# Exploring substitutions in a minibinder against WS1752

The target is the UPF0763 protein WS1752 from Wolinella succinogenes.

Target sequence: MEKLVESLSSNQKRNQALLHPFEGNEALLELTKGRLGNEEPCHVKGAQGEEYVILPKHLLLGLVNLLQKGREERVKLNLERDILQQMPIDFEDVWEVALQEIHRENANPSYVDTKRLIKEIKRRHPNLFFQLGDLFGRAKEEMLD

Starting binder sequence: GELTLDDDDDPVTLTVDGYTLTLQRFGNIVIIHITDPDDDDWVIIPYPPEPVRVRARLTDSDDDKIRIRLRFDPQ

In silico complex, binder last:
Amino acid sequence: MEKLVESLSSNQKRNQALLHPFEGNEALLELTKGRLGNEEPCHVKGAQGEEYVILPKHLLLGLVNLLQKGREERVKLNLERDILQQMPIDFEDVWEVALQEIHRENANPSYVDTKRLIKEIKRRHPNLFFQLGDLFGRAKEEMLD
Amino acid sequence: GELTLDDDDDPVTLTVDGYTLTLQRFGNIVIIHITDPDDDDWVIIPYPPEPVRVRARLTDSDDDKIRIRLRFDPQ
Repeated sequence: MEKLVESLSSNQKRNQALLHPFEGNEALLELTKGRLGNEEPCHVKGAQGEEYVILPKHLLLGLVNLLQKGREERVKLNLERDILQQMPIDFEDVWEVALQEIHRENANPSYVDTKRLIKEIKRRHPNLFFQLGDLFGRAKEEMLD
Repeated sequence: GELTLDDDDDPVTLTVDGYTLTLQRFGNIVIIHITDPDDDDWVIIPYPPEPVRVRARLTDSDDDKIRIRLRFDPQ
């Protein structure tokens, strides 16, 4: 996976398809037979400065999978942050409720609005979170020591 | 053979010597998909700034090359 990202980022020593501009609106793309599944991307520049990349299908699917995994990890980090900001009594309890709601409400969990989700959970289950009165009570207790 | 993809978004397919060329439009994006006899695929995703007609011609030759002529016409 890291080699795929490095290959796409490099402009040097690439496999090249030939894209020849004709009359500005035409292009000729040459590909080598038996090398269509080549692991290296082909960089192509259009007649008007457009840039394209030709990828084997398995490389594109690998990139999509990597991006999906990254989005899922970002949602988990945002969820952790947003839960903690609401002062949960037990983080794991809120975490489990949030995961159940994500699966129930979203066909695509990579695009979850975690702030909205946690606010809704707090509205439905206020008992899972500390109230401001509890925090002020704790501070007063510490002062009495 | 030659393919033409207009504003209609039905896919168009052409097969030459076991290679299949498919064009499909999704709004301003045209996907160019090439399948060979061994199931090795290529995906070309042009992204023109405005919708254009895409014409593609696939030519197989003896010199181990596959040539695809692409023409982008304004509509």

All structures and outcomes here are predicted rather than measured, and real binding may differ.

## Variant 1: D41E/P46V

Both substitutions lie in the binder's fifth strand, lengthening an acid and replacing a proline with valine. The starting design has no reliable placement on the target, so the old residues have no assignable contacts.

Consider D41E/P46V: relative to the start, predicted affinity is lowered. The variant cannot be placed reliably either, so contacts offer no explanation. The start remains the running best.

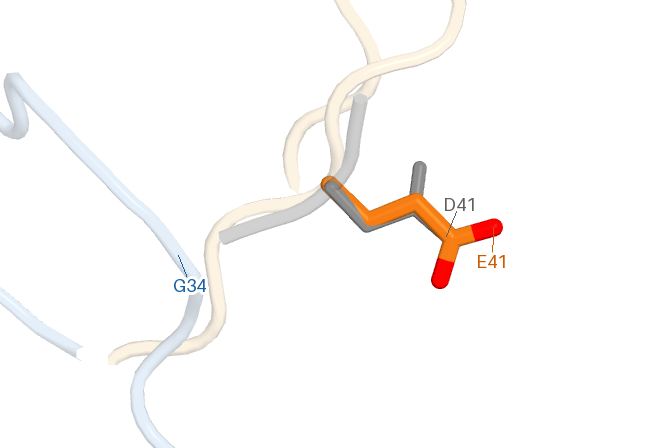
D41E near target G34, with the old binder laid onto the new pose, the old side chain gray, the new one orange and the target residue blue. Dashes in these pictures mark polar contacts in a single prediction; the description keeps to bonds found in a majority of the models.

## Variant 2: W42L/P46V

The same valine now accompanies a change from tryptophan to the smaller leucine, also in the fifth strand. Neither old residue has known partners.

Flagging W42L/P46V as predicted to bind more loosely than the running best. Valine generally suits a strand better than proline, but this pair yields no dependable pose to interpret.

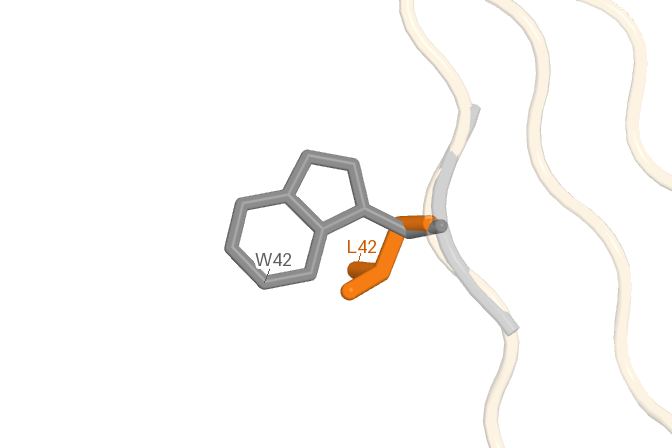
W42L, with the old binder laid onto the new pose and no target residue close enough to draw.

## Variant 3: V43G/R67N

This variant removes a side chain from the fifth strand and a positive charge from the seventh. Again, the original contacts are undefined.

I'd call V43G/R67N a predicted loser for binding the target. Its placement stays uncertain. Glycine and asparagine may both weaken strands, though that inference rests on general chemistry alone.

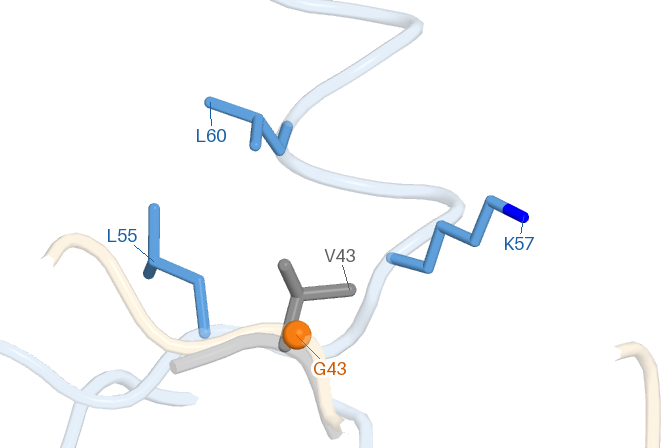
V43G with target L55, K57 and L60.

## Variant 4: D41E/Y47F

In the fifth strand, binder D41 gains a methylene group and Y47 loses its hydroxyl. Neither has assignable contacts beforehand.

The D41E/Y47F variant is a keeper, predicted to bind slightly better, and becomes the running best. A pose now emerges. Binder E41 rests against target K57 and forms a salt bridge with it, while binder F47 shares a backbone hydrogen bond with target E51. That bond does not involve the ring, so any benefit from phenylalanine may be indirect. The two contributions cannot be separated.

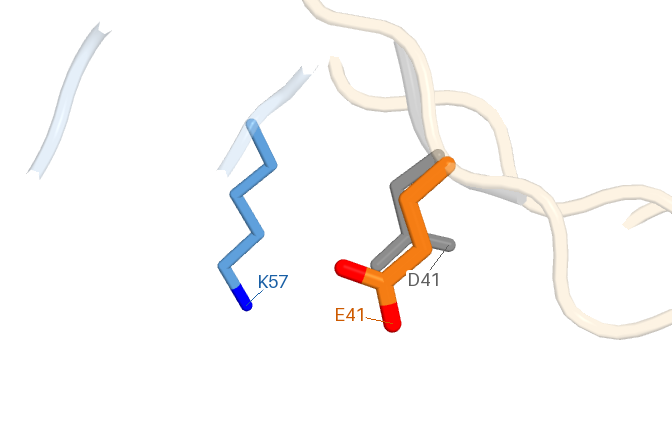
D41E with target K57.

## Variant 5: D63Q/I66N/R69Y

Binder D63, in a loop, grazes target K33. In the seventh strand, binder I66 pairs its backbone with target L31 and leans on K33, while binder R69 forms a salt bridge with target E26 and touches L28.

Consider D63Q/I66N/R69Y: modelled affinity falls below that of the running best. The pose becomes unreliable. Losing a hydrophobic strand residue and a charge pair could loosen this edge of the interface, but no single substitution can be blamed.

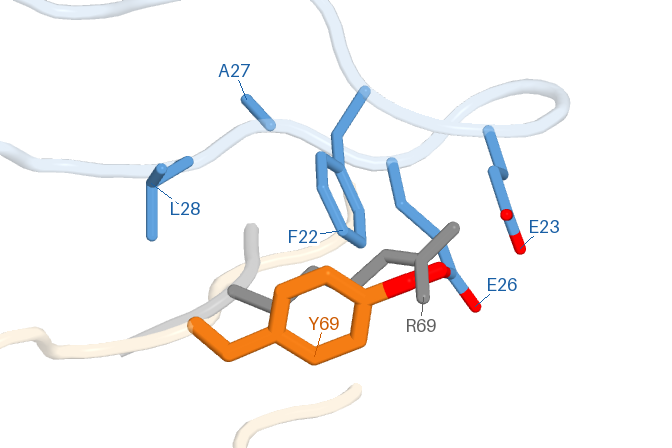
R69Y with target F22, E23, E26, A27 and L28.

## Variant 6: D40N/W42L/D60I

In the fifth strand, binder D40 brushes target G37, and binder W42 contacts target L36 and I54, hydrogen bonding to the L36 backbone. Binder D60, in the sixth strand, forms a salt bridge with target K33.

Flagging D40N/W42L/D60I as tighter in the prediction; it becomes the running best. Binder L42 nestles among target L31, L36, E39, I54, L55 and P56. Binder N40 meets target L36 and G37, while binder I60 only skims target K33. Elsewhere, binder I34 reaches target L36, binder F47 reaches target V53, and binder S61 gains a backbone hydrogen bond to target K33.

Better hydrophobic packing plausibly outweighs the lost polar contacts. Leucine cannot take sole credit, however, since W42L also appears in variant 2, which fares worse.

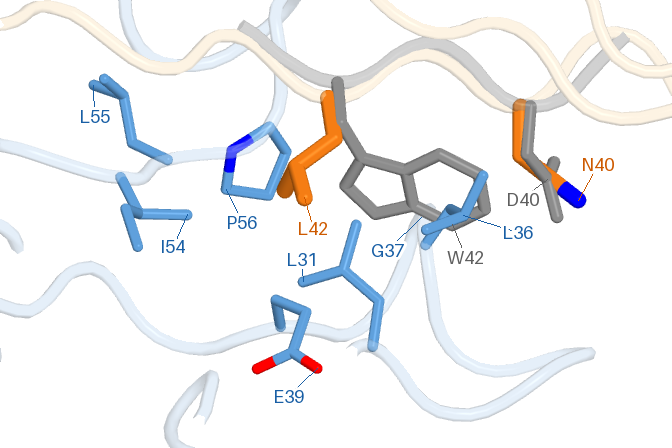
W42L and D40N with target L31, L36, G37, E39, I54, L55 and P56.

## Variant 7: H33N/E41P/D64G

Binder H33, in the fourth strand, lies against target K57, which binder E41 holds through packing, a salt bridge and a backbone hydrogen bond. Binder D64, in a loop, pairs its backbone with target K33.

The H33N/E41P/D64G variant is one to drop, with far worse predicted binding. No trustworthy pose remains. Proline lacks an amide hydrogen and may disrupt strand pairing, while glycine may slacken the loop.

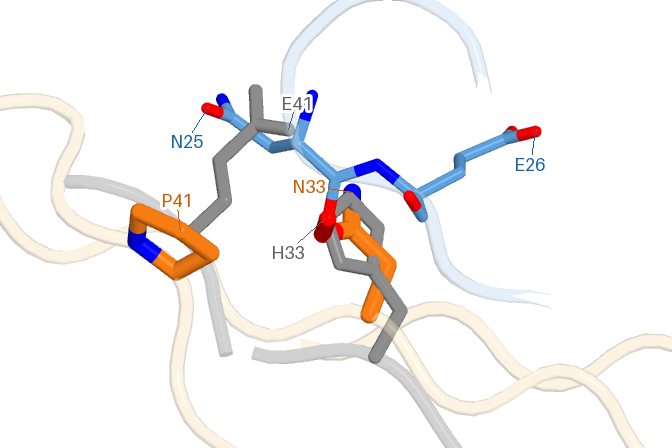
E41P and H33N near target N25 and E26, with the old binder laid onto the new pose.

## Variant 8: L42F/K65E/L70I

Binder L42 occupies the patch around target L36 and I54. In the seventh strand, binder K65 hydrogen bonds to target T32, and binder L70 pairs its backbone with target A27.

I'd call L42F/K65E/L70I a heavy loser in predicted binding. The binder no longer docks convincingly. A rigid ring may fit the patch less well than leucine, but the charge reversal or the altered branching could also be responsible.

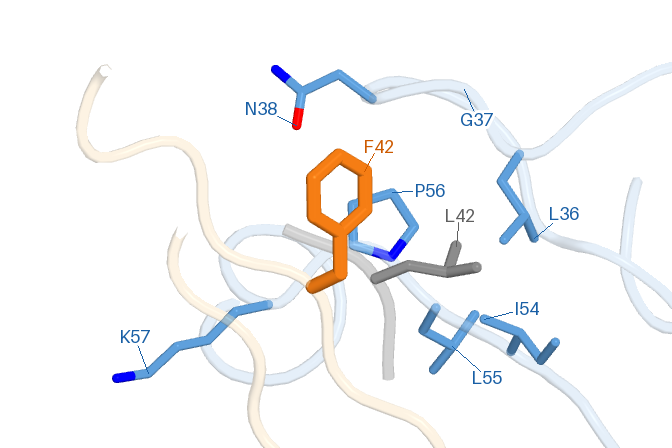
L42F with target L36, G37, N38, I54, L55, P56 and K57.

## Variant 9: F47Y/E50R

Binder F47 pairs its backbone with target E51 and lies against E51 and V53. The binder's own E50, in a loop, has no consistent target partner.

Consider F47Y/E50R: expected affinity is lowered relative to the running best. The placement turns uncertain, as in every earlier design carrying Y47. This suggests that the hydroxyl is unwelcome, although an effect of the arginine cannot be excluded.

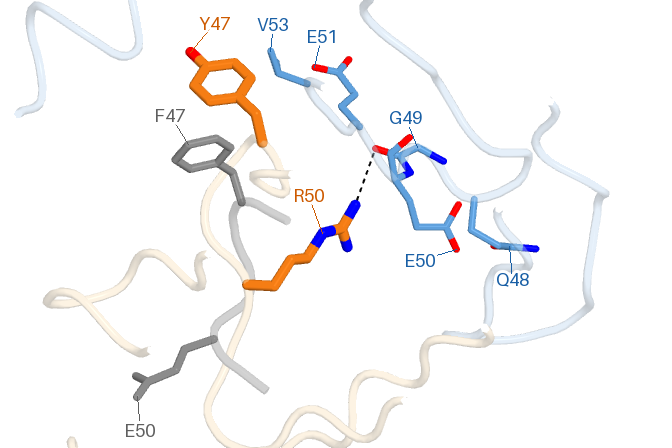
F47Y and E50R with target Q48, G49, E50, E51 and V53.

## Variant 10: Y19W/D64E/R71H

Binder Y19, in the third strand, just reaches target K33, the backbone partner of binder D64. Binder R71, in the seventh strand, sits against target E26 in a salt bridge.

Flagging Y19W/D64E/R71H as predicted to be far looser than the running best. No new contacts can be assigned. Histidine probably gives up the charge pair, and glutamate may support the loop's shape less well than aspartate. The bulkier tryptophan could contribute too.

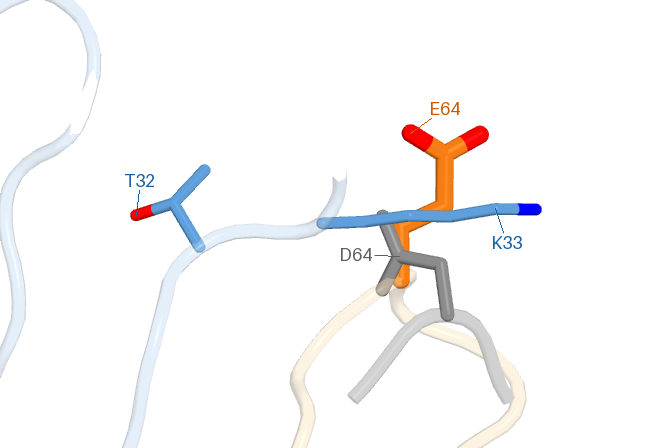
D64E with target T32 and K33.

## Variant 11: P46V/S61D

Binder P46, in the fifth strand, touches target Y52. Binder S61, in a loop, makes a backbone hydrogen bond to target K33.

I'd call P46V/S61D a predicted winner, and it becomes the running best. Both new residues preserve those contacts. Binder P49 and F72 now reach target E50, and binder I66 reaches target L36. Meanwhile, binder N40 leaves target G37 and binder F72 leaves target Y52.

Valine may regularize the strand, and aspartate may complement the positive charge of target K33. P46V accompanies losses in variants 1 and 2, so either its value depends on context or S61D supplies the gain.

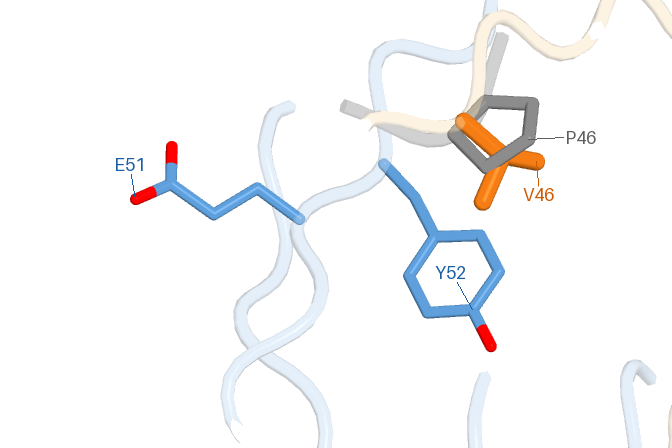
P46V with target E51 and Y52.

## Variant 12: E41D/V46I

These conservative fifth-strand substitutions shorten binder E41, the partner of target K57, and enlarge binder V46, which touches target Y52.

The E41D/V46I variant brings no predicted gain or loss, so the running best stands. Binder I46 still meets target Y52. Binder D41 touches target K57 but loses the salt bridge and backbone bond. Other contacts shift both ways: binder I68 gains target L29, for example, while binder V43 loses target L60. The salt bridge appears dispensable, or its loss is offset.

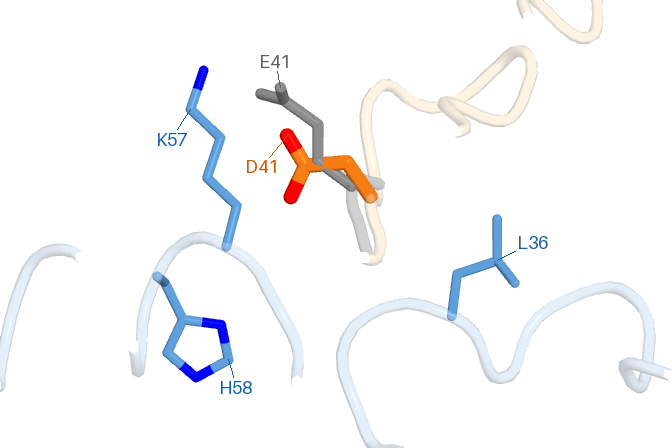
E41D with target L36, K57 and H58.

## Variant 13: V46M/P49S

Binder V46 rests on target Y52, and binder P49, in the following loop, rests on target E50.

Consider V46M/P49S: computed affinity is about unchanged, and the running best stays. Binder M46 spans target E50 and Y52, and binder S49 hydrogen bonds to the backbone of target Q48. Binder I44 gains contact with target Y52 as binder L70 loses it, among other exchanges that may simply cancel out.

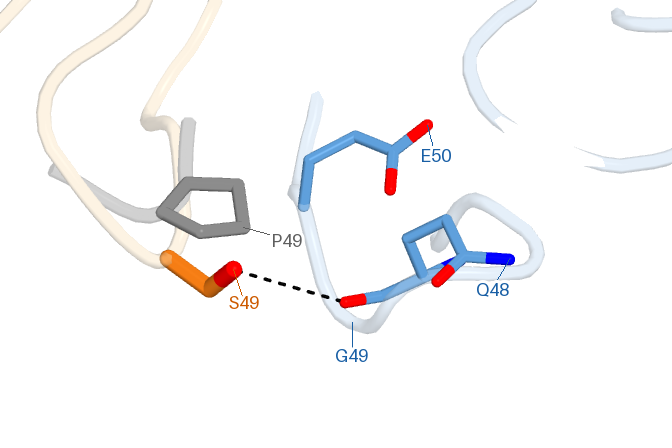
P49S with target Q48, G49 and E50.

## Variant 14: L42W/D61S/D64G

Two reversions accompany a loop glycine. Beforehand, binder L42 sits in the hydrophobic patch, and binder D61 and D64 make backbone hydrogen bonds to target K33.

Flagging L42W/D61S/D64G as far looser in the prediction; it is not carried forward. Both loop bonds survive. Binder W42 bonds to the backbone of target L36 and covers much of the patch, adding target G37 but missing L31. Binder I34, D63 and F72 lose their respective contacts with target L36, K33 and E50.

These modest shifts do not fully explain so large a drop. A poorer fit for tryptophan, a more flexible loop and less negative charge near target K33 are all candidates.

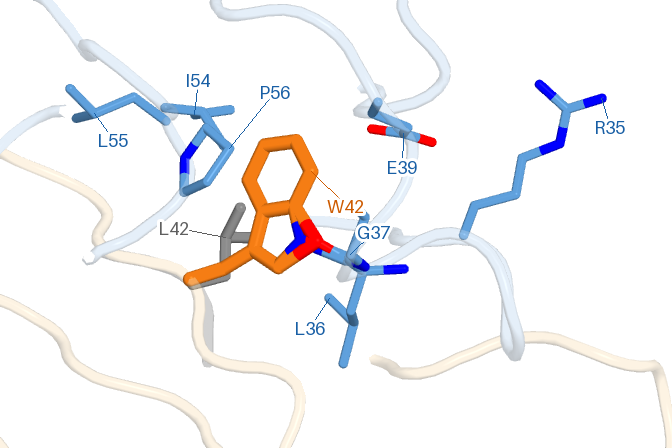
L42W with target R35, L36, G37, E39, I54, L55 and P56.

## The resulting design and the target's preferences

The overall best is variant 11, which carries D40N/D41E/W42L/P46V/Y47F/D60I/S61D relative to the start. It is predicted to bind far better than the start, with moderate confidence in the interface.

Final binder sequence: GELTLDDDDDPVTLTVDGYTLTLQRFGNIVIIHITDPDDNELVIIVFPPEPVRVRARLTIDDDDKIRIRLRFDPQ

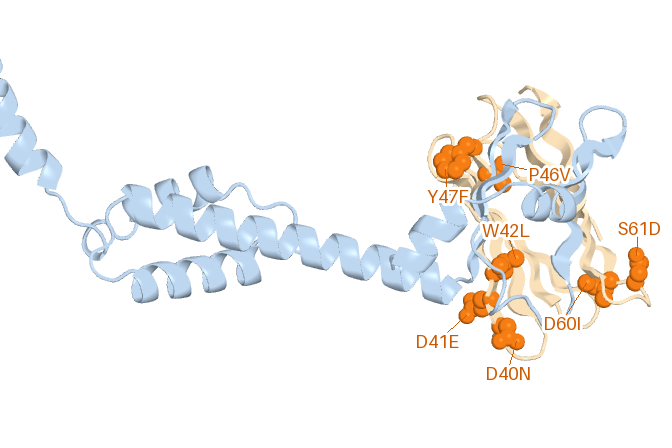
The whole final complex, with the target pale blue, the binder pale orange and side chains that differ from the start as orange spheres.

The predictions favor a binder that pairs its strands with the target's. Binder E41, V43, I45 and F47 form backbone bonds with target K57, L55, V53 and E51, while binder I66, I68 and L70 do so with target L31, L29 and A27. Variants that put proline, glycine or asparagine at these pairing positions fare worse.

Among binder side chains, the predictions favor leucine at 42 for the patch around target L31, L36 and I54, and phenylalanine over tyrosine at 47. They also favor an aspartate-rich loop beside target K33, and every variant replacing binder D64 fares far worse. Binder K65, R67, R69 and R71 seem worth keeping positive, along a target stretch that includes E26 and E30. There is more freedom at binder position 41, which accepts either acid, and at 46, which accepts valine, isoleucine or methionine.

No substitution is tested alone, so these preferences are inferences. Together they point toward preserving strand pairing and the acidic loop, and avoiding aromatic bulk at binder position 42.